# Editing an antibody Fv against a protein from plasmid pRGI00460

The target is a protein, or possibly one domain of it, from the uncultured bacterium plasmid pRGI00460.

Target sequence: MDVVIRDAKTIEEFKNRRADMEQRATHYYETHRAACEDWRDGEPSRALYSWDGSFIVEYTSGRWWHYRDTSSGVEWY

Starting heavy chain (HC) and light chain (LC), each numbered sequentially: VH: QVQLVQSGAEVKKPGSSVKVSCKASGGSFSLYVIGWVRQAPGQGLEWMGVIDPLLDKADYPQRFQGRVTITADESTATAYMELRSLRSDDTAVYYCARIIILYIGIRYLAYWGQGTLVTVSS VL: DIQMTQSPSSLSASVGDRVTITCRASDMIDSFLNWYQHKPGEAPKLLIYSASNLHTGVPSRFSGSGSGTDFTLTINNLQPEDFATYYCQQNFNKSISFGGGTKVEIK

Every structure and change in binding described here is predicted, and none is measured.

## Round 1: HC L55V and LC K94W

With HC L55V and LC K94W, predicted binding holds steady versus the parent, the best design so far and here the starting one. HC Leu55 rests against target Ile56 and Trp64, which the shorter valine only grazes. LC Trp94 keeps the lysine's contact with target Asp52 but loses Trp51. New packing elsewhere, including HC Val33 on target Trp51, may compensate. Neither edit is kept.

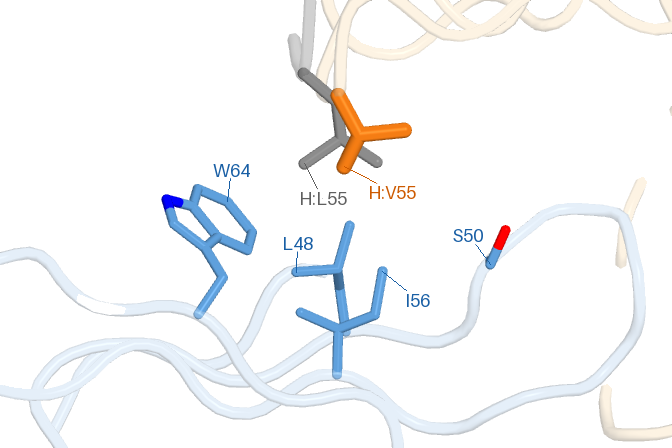
HC L55V near target Leu48, Ile56 and Trp64, with the old side chain gray, the new one orange and target residues blue. Here and below, any dashes link polar atoms that lie close in one sampled model; only those that persist from model to model count as bonds in the text.

## Round 2: HC R107G

The HC R107G variant is predicted to bind the target about as well as the parent. HC Arg107 hydrogen-bonds to the backbone of target Trp51 and packs against Trp51 and Asp52. Glycine gives up nearly all of this, while HC Gly105 gains a backbone hydrogen bond to target Gly53. The arginine appears dispensable, but the parent stays.

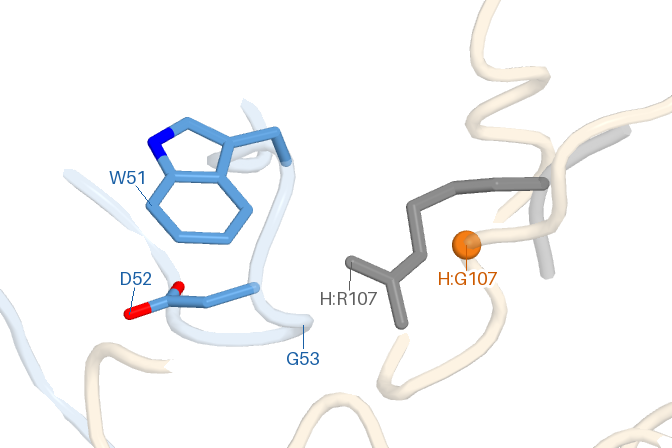
HC R107G beside target Trp51, Asp52 and Gly53.

## Round 3: HC Y108D

According to the prediction, HC Y108D makes the binder worse at holding the target. HC Tyr108 only brushes target Lys9, and the aspartate variant cannot be placed reliably. So faint a contact does not explain the loss; the ring may instead support the shape of CDR-H3, the third HC binding loop. The edit is dropped.

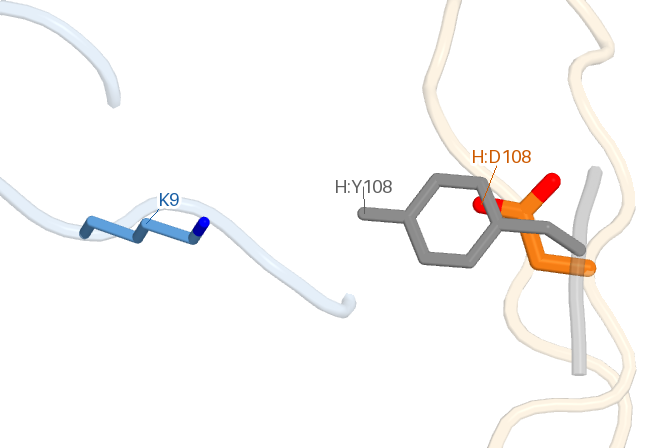
HC Y108D near target Lys9.

## Round 4: HC R107H

When HC R107H is introduced, the modelled complex is about as tight as the parent's. Histidine reproduces the arginine's hydrogen bond to the target Trp51 backbone and its packing on Trp51 and Asp52. A long, fully charged side chain seems unnecessary here. The parent is unchanged.

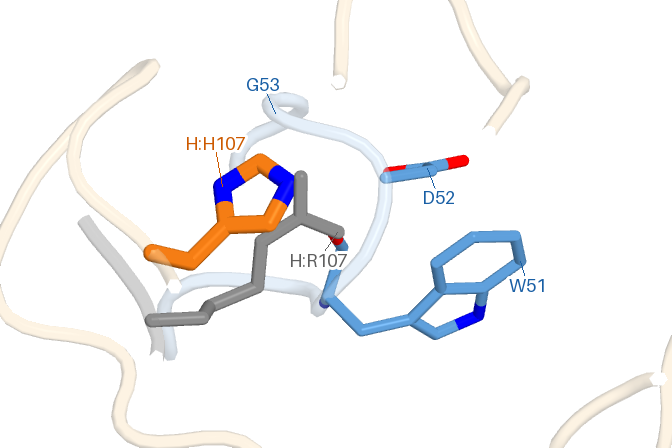
HC R107H next to target Trp51, Asp52 and Gly53.

## Round 5: HC Y103D

Introduced into the binder, HC Y103D improves the predicted affinity. HC Tyr103 lies against target Arg17 and Tyr49. Aspartate keeps the Tyr49 packing, adds a hydrogen bond to that residue and forms a salt bridge with target Arg24. With these arginines nearby, a small acid plausibly suits the site better than a neutral ring. This design becomes the parent.

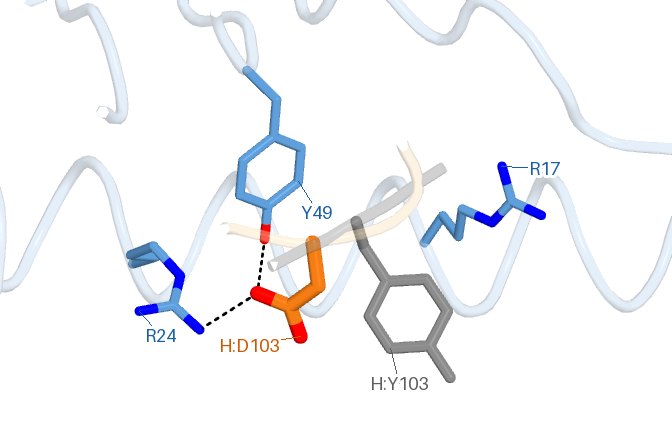
HC Y103D among target Arg17, Arg24 and Tyr49.

## Round 6: HC R107L

HC R107L leaves predicted binding level with the new parent. In that parent, HC Arg107 hydrogen-bonds to the backbone of target Trp51 and Asp52. Leucine cannot make these bonds and simply packs on Trp51, while HC Asp59 gains a hydrogen bond to the same tryptophan. The position again looks tolerant, and the edit is not kept.

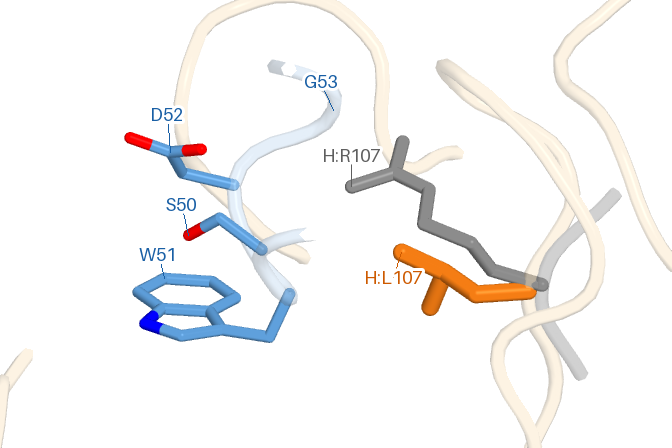
HC R107L alongside target Ser50, Trp51, Asp52 and Gly53.

## Round 7: HC D103Y and HC I104L

The variant with HC D103Y and HC I104L is predicted to bind worse than the parent. Tyrosine still packs on target Tyr49 but forfeits the hydrogen bond to it and the salt bridge to Arg24. HC Leu104 hardly reaches target Tyr49, against which the isoleucine sits. Round 5 suggests that losing the aspartate contributes, though the leucine's share is unknown. Both edits are discarded.

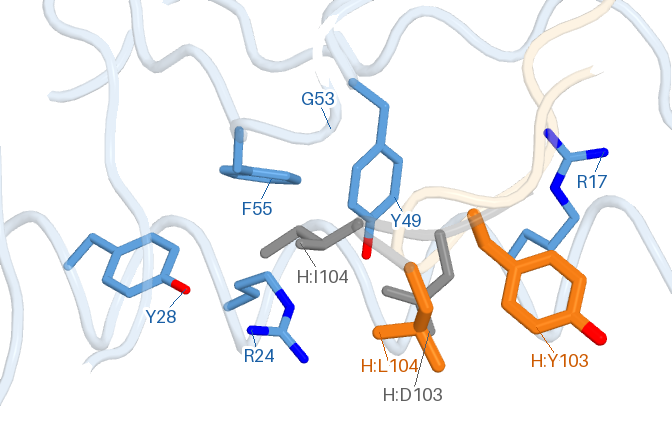
HC D103Y and I104L near target Arg17, Arg24, Tyr49 and Phe55.

## Round 8: HC I101T

According to the prediction, HC I101T makes the binder far worse at holding the target. HC Ile101 packs against target Tyr49 and Trp51, and the threonine variant has no dependable bound arrangement. Threonine is also branched, but smaller and polar, so the loss suggests that these aromatic residues need a substantial hydrophobic partner. Isoleucine stays.

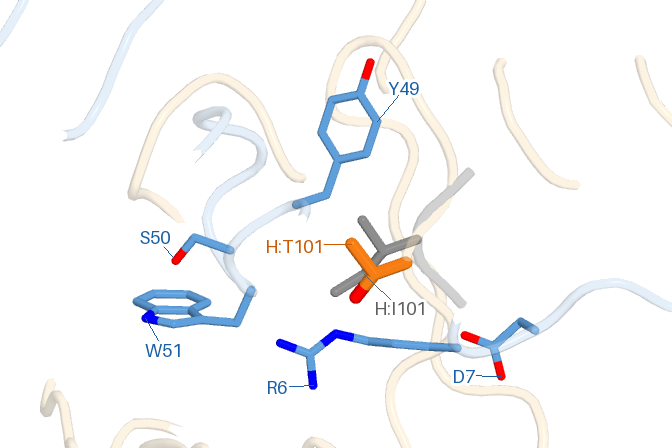
HC I101T with target Arg6, Asp7, Tyr49 and Trp51.

## Round 9: HC D103L

When HC D103L is introduced, the complex is predicted to be weaker. Leucine resembles aspartate in shape but cannot form its salt bridge to target Arg24 or hydrogen bond to Tyr49. The variant's placement is uncertain, so lost polar pairing is only a likely explanation. The edit is set aside.

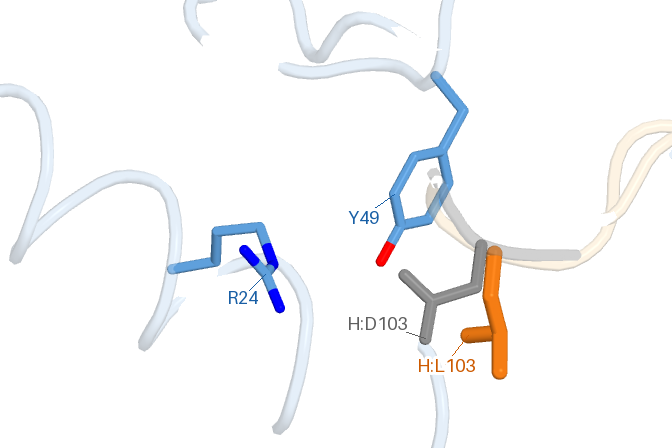
HC D103L near target Arg24 and Tyr49.

## Round 10: HC D103W

Introduced into the binder, HC D103W compromises the computed affinity. Tryptophan offers a broad ring in place of the acid that pairs with target Arg24 and Tyr49, and no trustworthy binding geometry emerges. Extra surface apparently does not make up for the missing charge. Aspartate is retained.

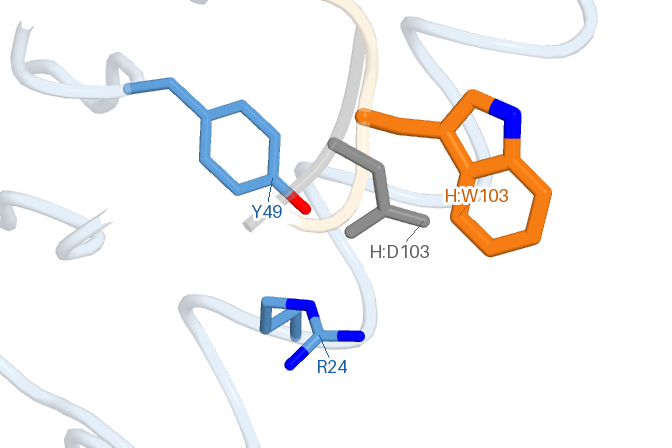
HC D103W beside target Arg24 and Tyr49.

## Round 11: HC V33I and HC L55F

With HC V33I and HC L55F, predicted binding deteriorates versus the parent. There, HC Val33 contacts target Arg6 and HC Leu55 contacts target Leu48. Both replacements are larger, so crowding is possible, but the modelled complex is too uncertain to show it and neither edit is tested alone. Neither is carried forward.

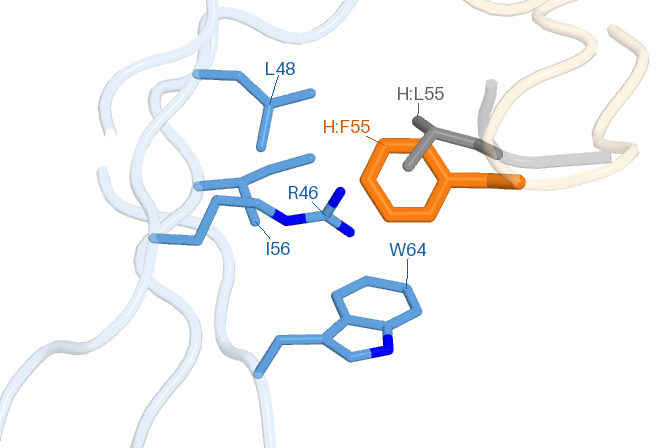
HC L55F near target Arg46, Leu48, Ile56 and Trp64.

## Round 12: HC R98S and HC R107F

The variant with HC R98S and HC R107F is expected to bind far worse than the parent. HC Arg98 hydrogen-bonds to the backbone of target Arg6, and HC Arg107 to that of Trp51 and Asp52; the new contacts cannot be assigned with confidence. Because HC 107 tolerates glycine, histidine and leucine, suspicion falls on the short, uncharged HC Ser98, although phenylalanine may add a problem of its own. Both edits are dropped.

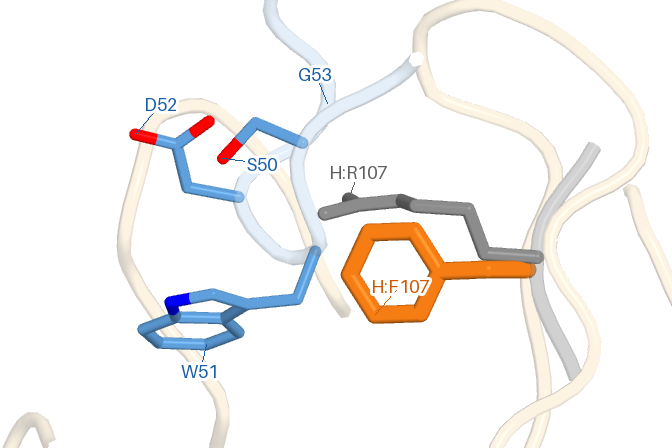
HC R107F with target Ser50, Trp51, Asp52 and Gly53.

## Round 13: HC R98K and HC I100V

According to the prediction, HC R98K and HC I100V together make the binder better at holding the target. HC Lys98 trades the arginine's hydrogen bond to the target Arg6 backbone for a salt bridge with Asp7, a pairing the arginine also makes in the starting design. HC Val100 packs on target Asp7 as isoleucine does, and HC Leu102 now joins it. A better fit around this acid may explain the gain, but the credit cannot be divided. Both edits enter the parent.

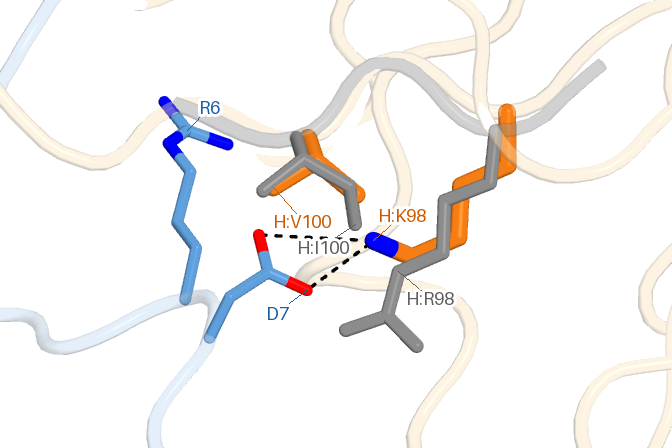
HC R98K and I100V by target Arg6 and Asp7.

## Round 14: HC I99W

When HC I99W is introduced, the predicted complex is tighter. HC Ile99 scarcely meets target Asp7, whereas tryptophan packs against target Trp51, and HC Ile101 gains contact with target Ser50. The added aromatic packing seems to outweigh the losses, which include HC Asp103's salt bridge to target Arg24 and hydrogen bond to Tyr49. This variant becomes the parent.

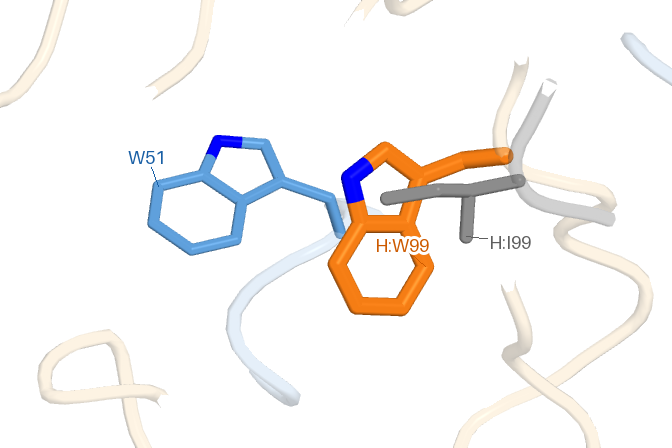
HC I99W next to target Trp51.

## Round 15: HC D103F

Introduced into the binder, HC D103F lowers the expected affinity. Aspartate in this parent simply packs on target Tyr49, and so does phenylalanine, so the contacts do not explain the difference. The acid may still benefit from the nearby target arginines without a direct salt bridge. It stays in place.

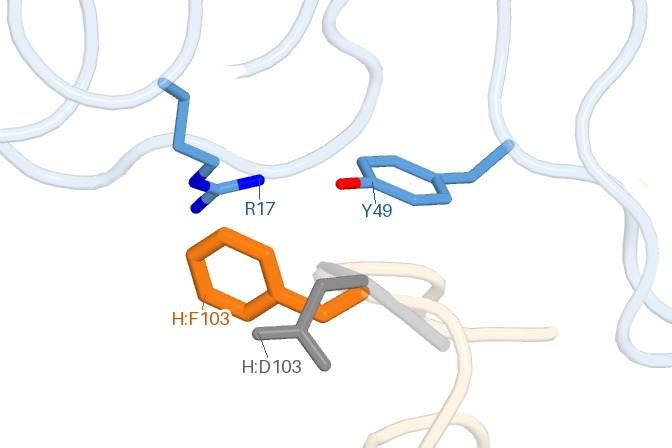
HC D103F near target Arg17 and Tyr49.

## Round 16: LC F92P

Under LC F92P, computed binding holds steady versus the parent. The backbone of LC Phe92 hydrogen-bonds to target Arg68; proline loses this bond and only skims target Asp52. Other contacts shift, with HC Asp103 gaining a salt bridge to target Arg17 and LC Lys94 leaving target Trp51. These changes may cancel out. The edit is not kept.

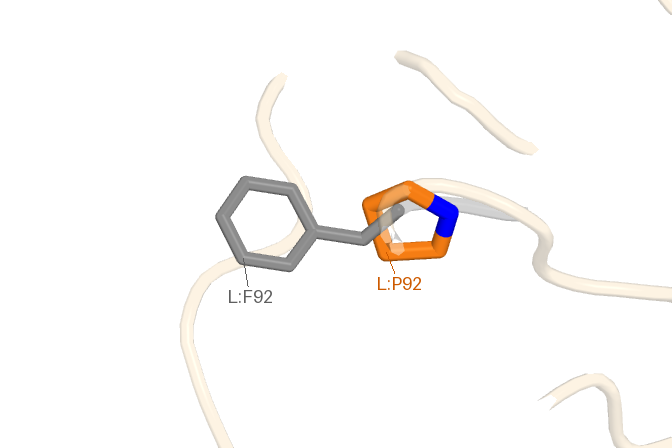
LC F92P, with no target residue close enough to be drawn.

## Round 17: HC L102Y

The HC L102Y variant is predicted to bind about as well as the parent. Tyrosine preserves the leucine's packing on target Asp7 and Arg17 and its backbone hydrogen bond to Arg17. It also reaches and hydrogen-bonds to target Glu13, perhaps gaining little because such a bond competes with water. Leucine remains.

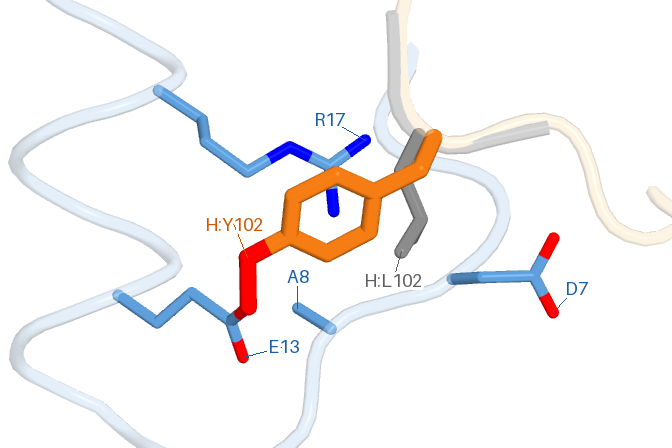
HC L102Y among target Asp7, Glu13 and Arg17.

## Round 18: HC D103Y and HC I104L

According to the prediction, HC D103Y and HC I104L make the current parent worse at holding the target. HC Tyr103 packs on target Tyr49 as the aspartate does, while HC Leu104 exchanges packing on that residue for a backbone hydrogen bond. HC Ile101 loses target Ser50, and HC Leu102 loses target Asp7. The result fits the preference for aspartate, though the leucine's effect is not isolated. Neither edit is kept.

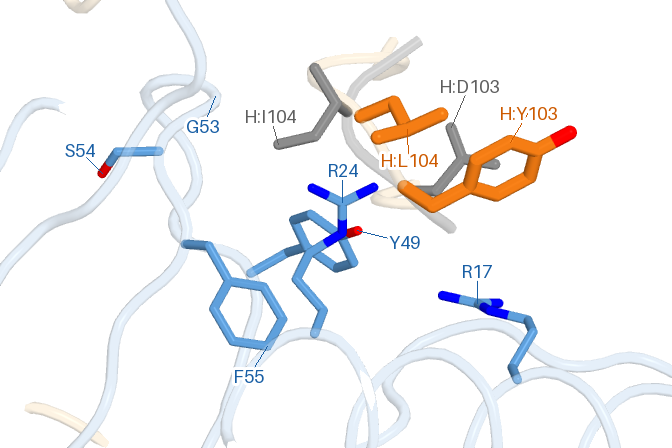
HC D103Y and I104L near target Arg17, Arg24, Tyr49 and Phe55.

## The final design

The best design is the one from round 14, carrying HC R98K, I99W, I100V and Y103D with the LC unchanged. It is predicted to bind far better than the starting design, with moderate confidence in the modelled interface.

Final sequences: VH: QVQLVQSGAEVKKPGSSVKVSCKASGGSFSLYVIGWVRQAPGQGLEWMGVIDPLLDKADYPQRFQGRVTITADESTATAYMELRSLRSDDTAVYYCAKWVILDIGIRYLAYWGQGTLVTVSS VL: DIQMTQSPSSLSASVGDRVTITCRASDMIDSFLNWYQHKPGEAPKLLIYSASNLHTGVPSRFSGSGSGTDFTLTINNLQPEDFATYYCQQNFNKSISFGGGTKVEIK

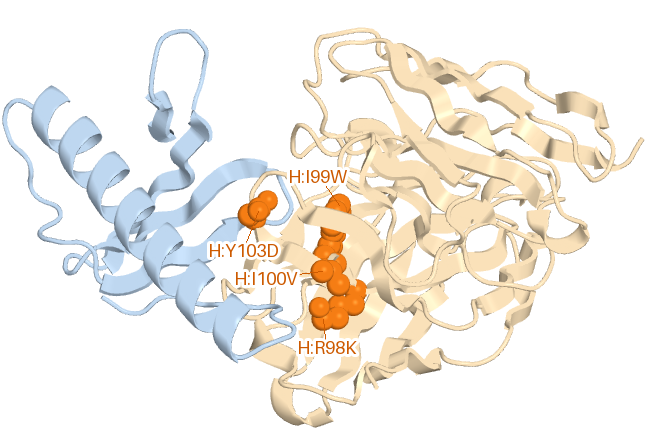
The whole final complex, with the target pale blue, the binder pale orange and the side chains that differ from the start as orange spheres.

## What this target wants from a binder

The predictions favor hydrophobic packing around target Tyr49 and Trp51, led by CDR-H3. Isoleucine at HC 101 contacts both, and tryptophan at HC 99 adds aromatic surface against Trp51. HC Val33, HC Val50, LC Lys94 and LC Ile96 also surround that target ring.

They also favor complementary charge. HC Lys98, introduced together with HC Val100, pairs with target Asp7, and the unedited HC Asp52 pairs with target Arg6. At HC 103, near target Arg17 and Arg24, aspartate is preferred to every hydrophobic or aromatic alternative tried, even though its salt bridges come and go.

There is freedom, without predicted gain, for glycine, histidine or leucine at HC 107, tyrosine at HC 102 and proline at LC 92. The predictions argue against threonine at HC 101, aspartate at HC 108 and losing the acid at HC 103. They also disfavor HC V33I with L55F and, strongly, HC R98S with R107F, although in neither pair can one edit be held responsible.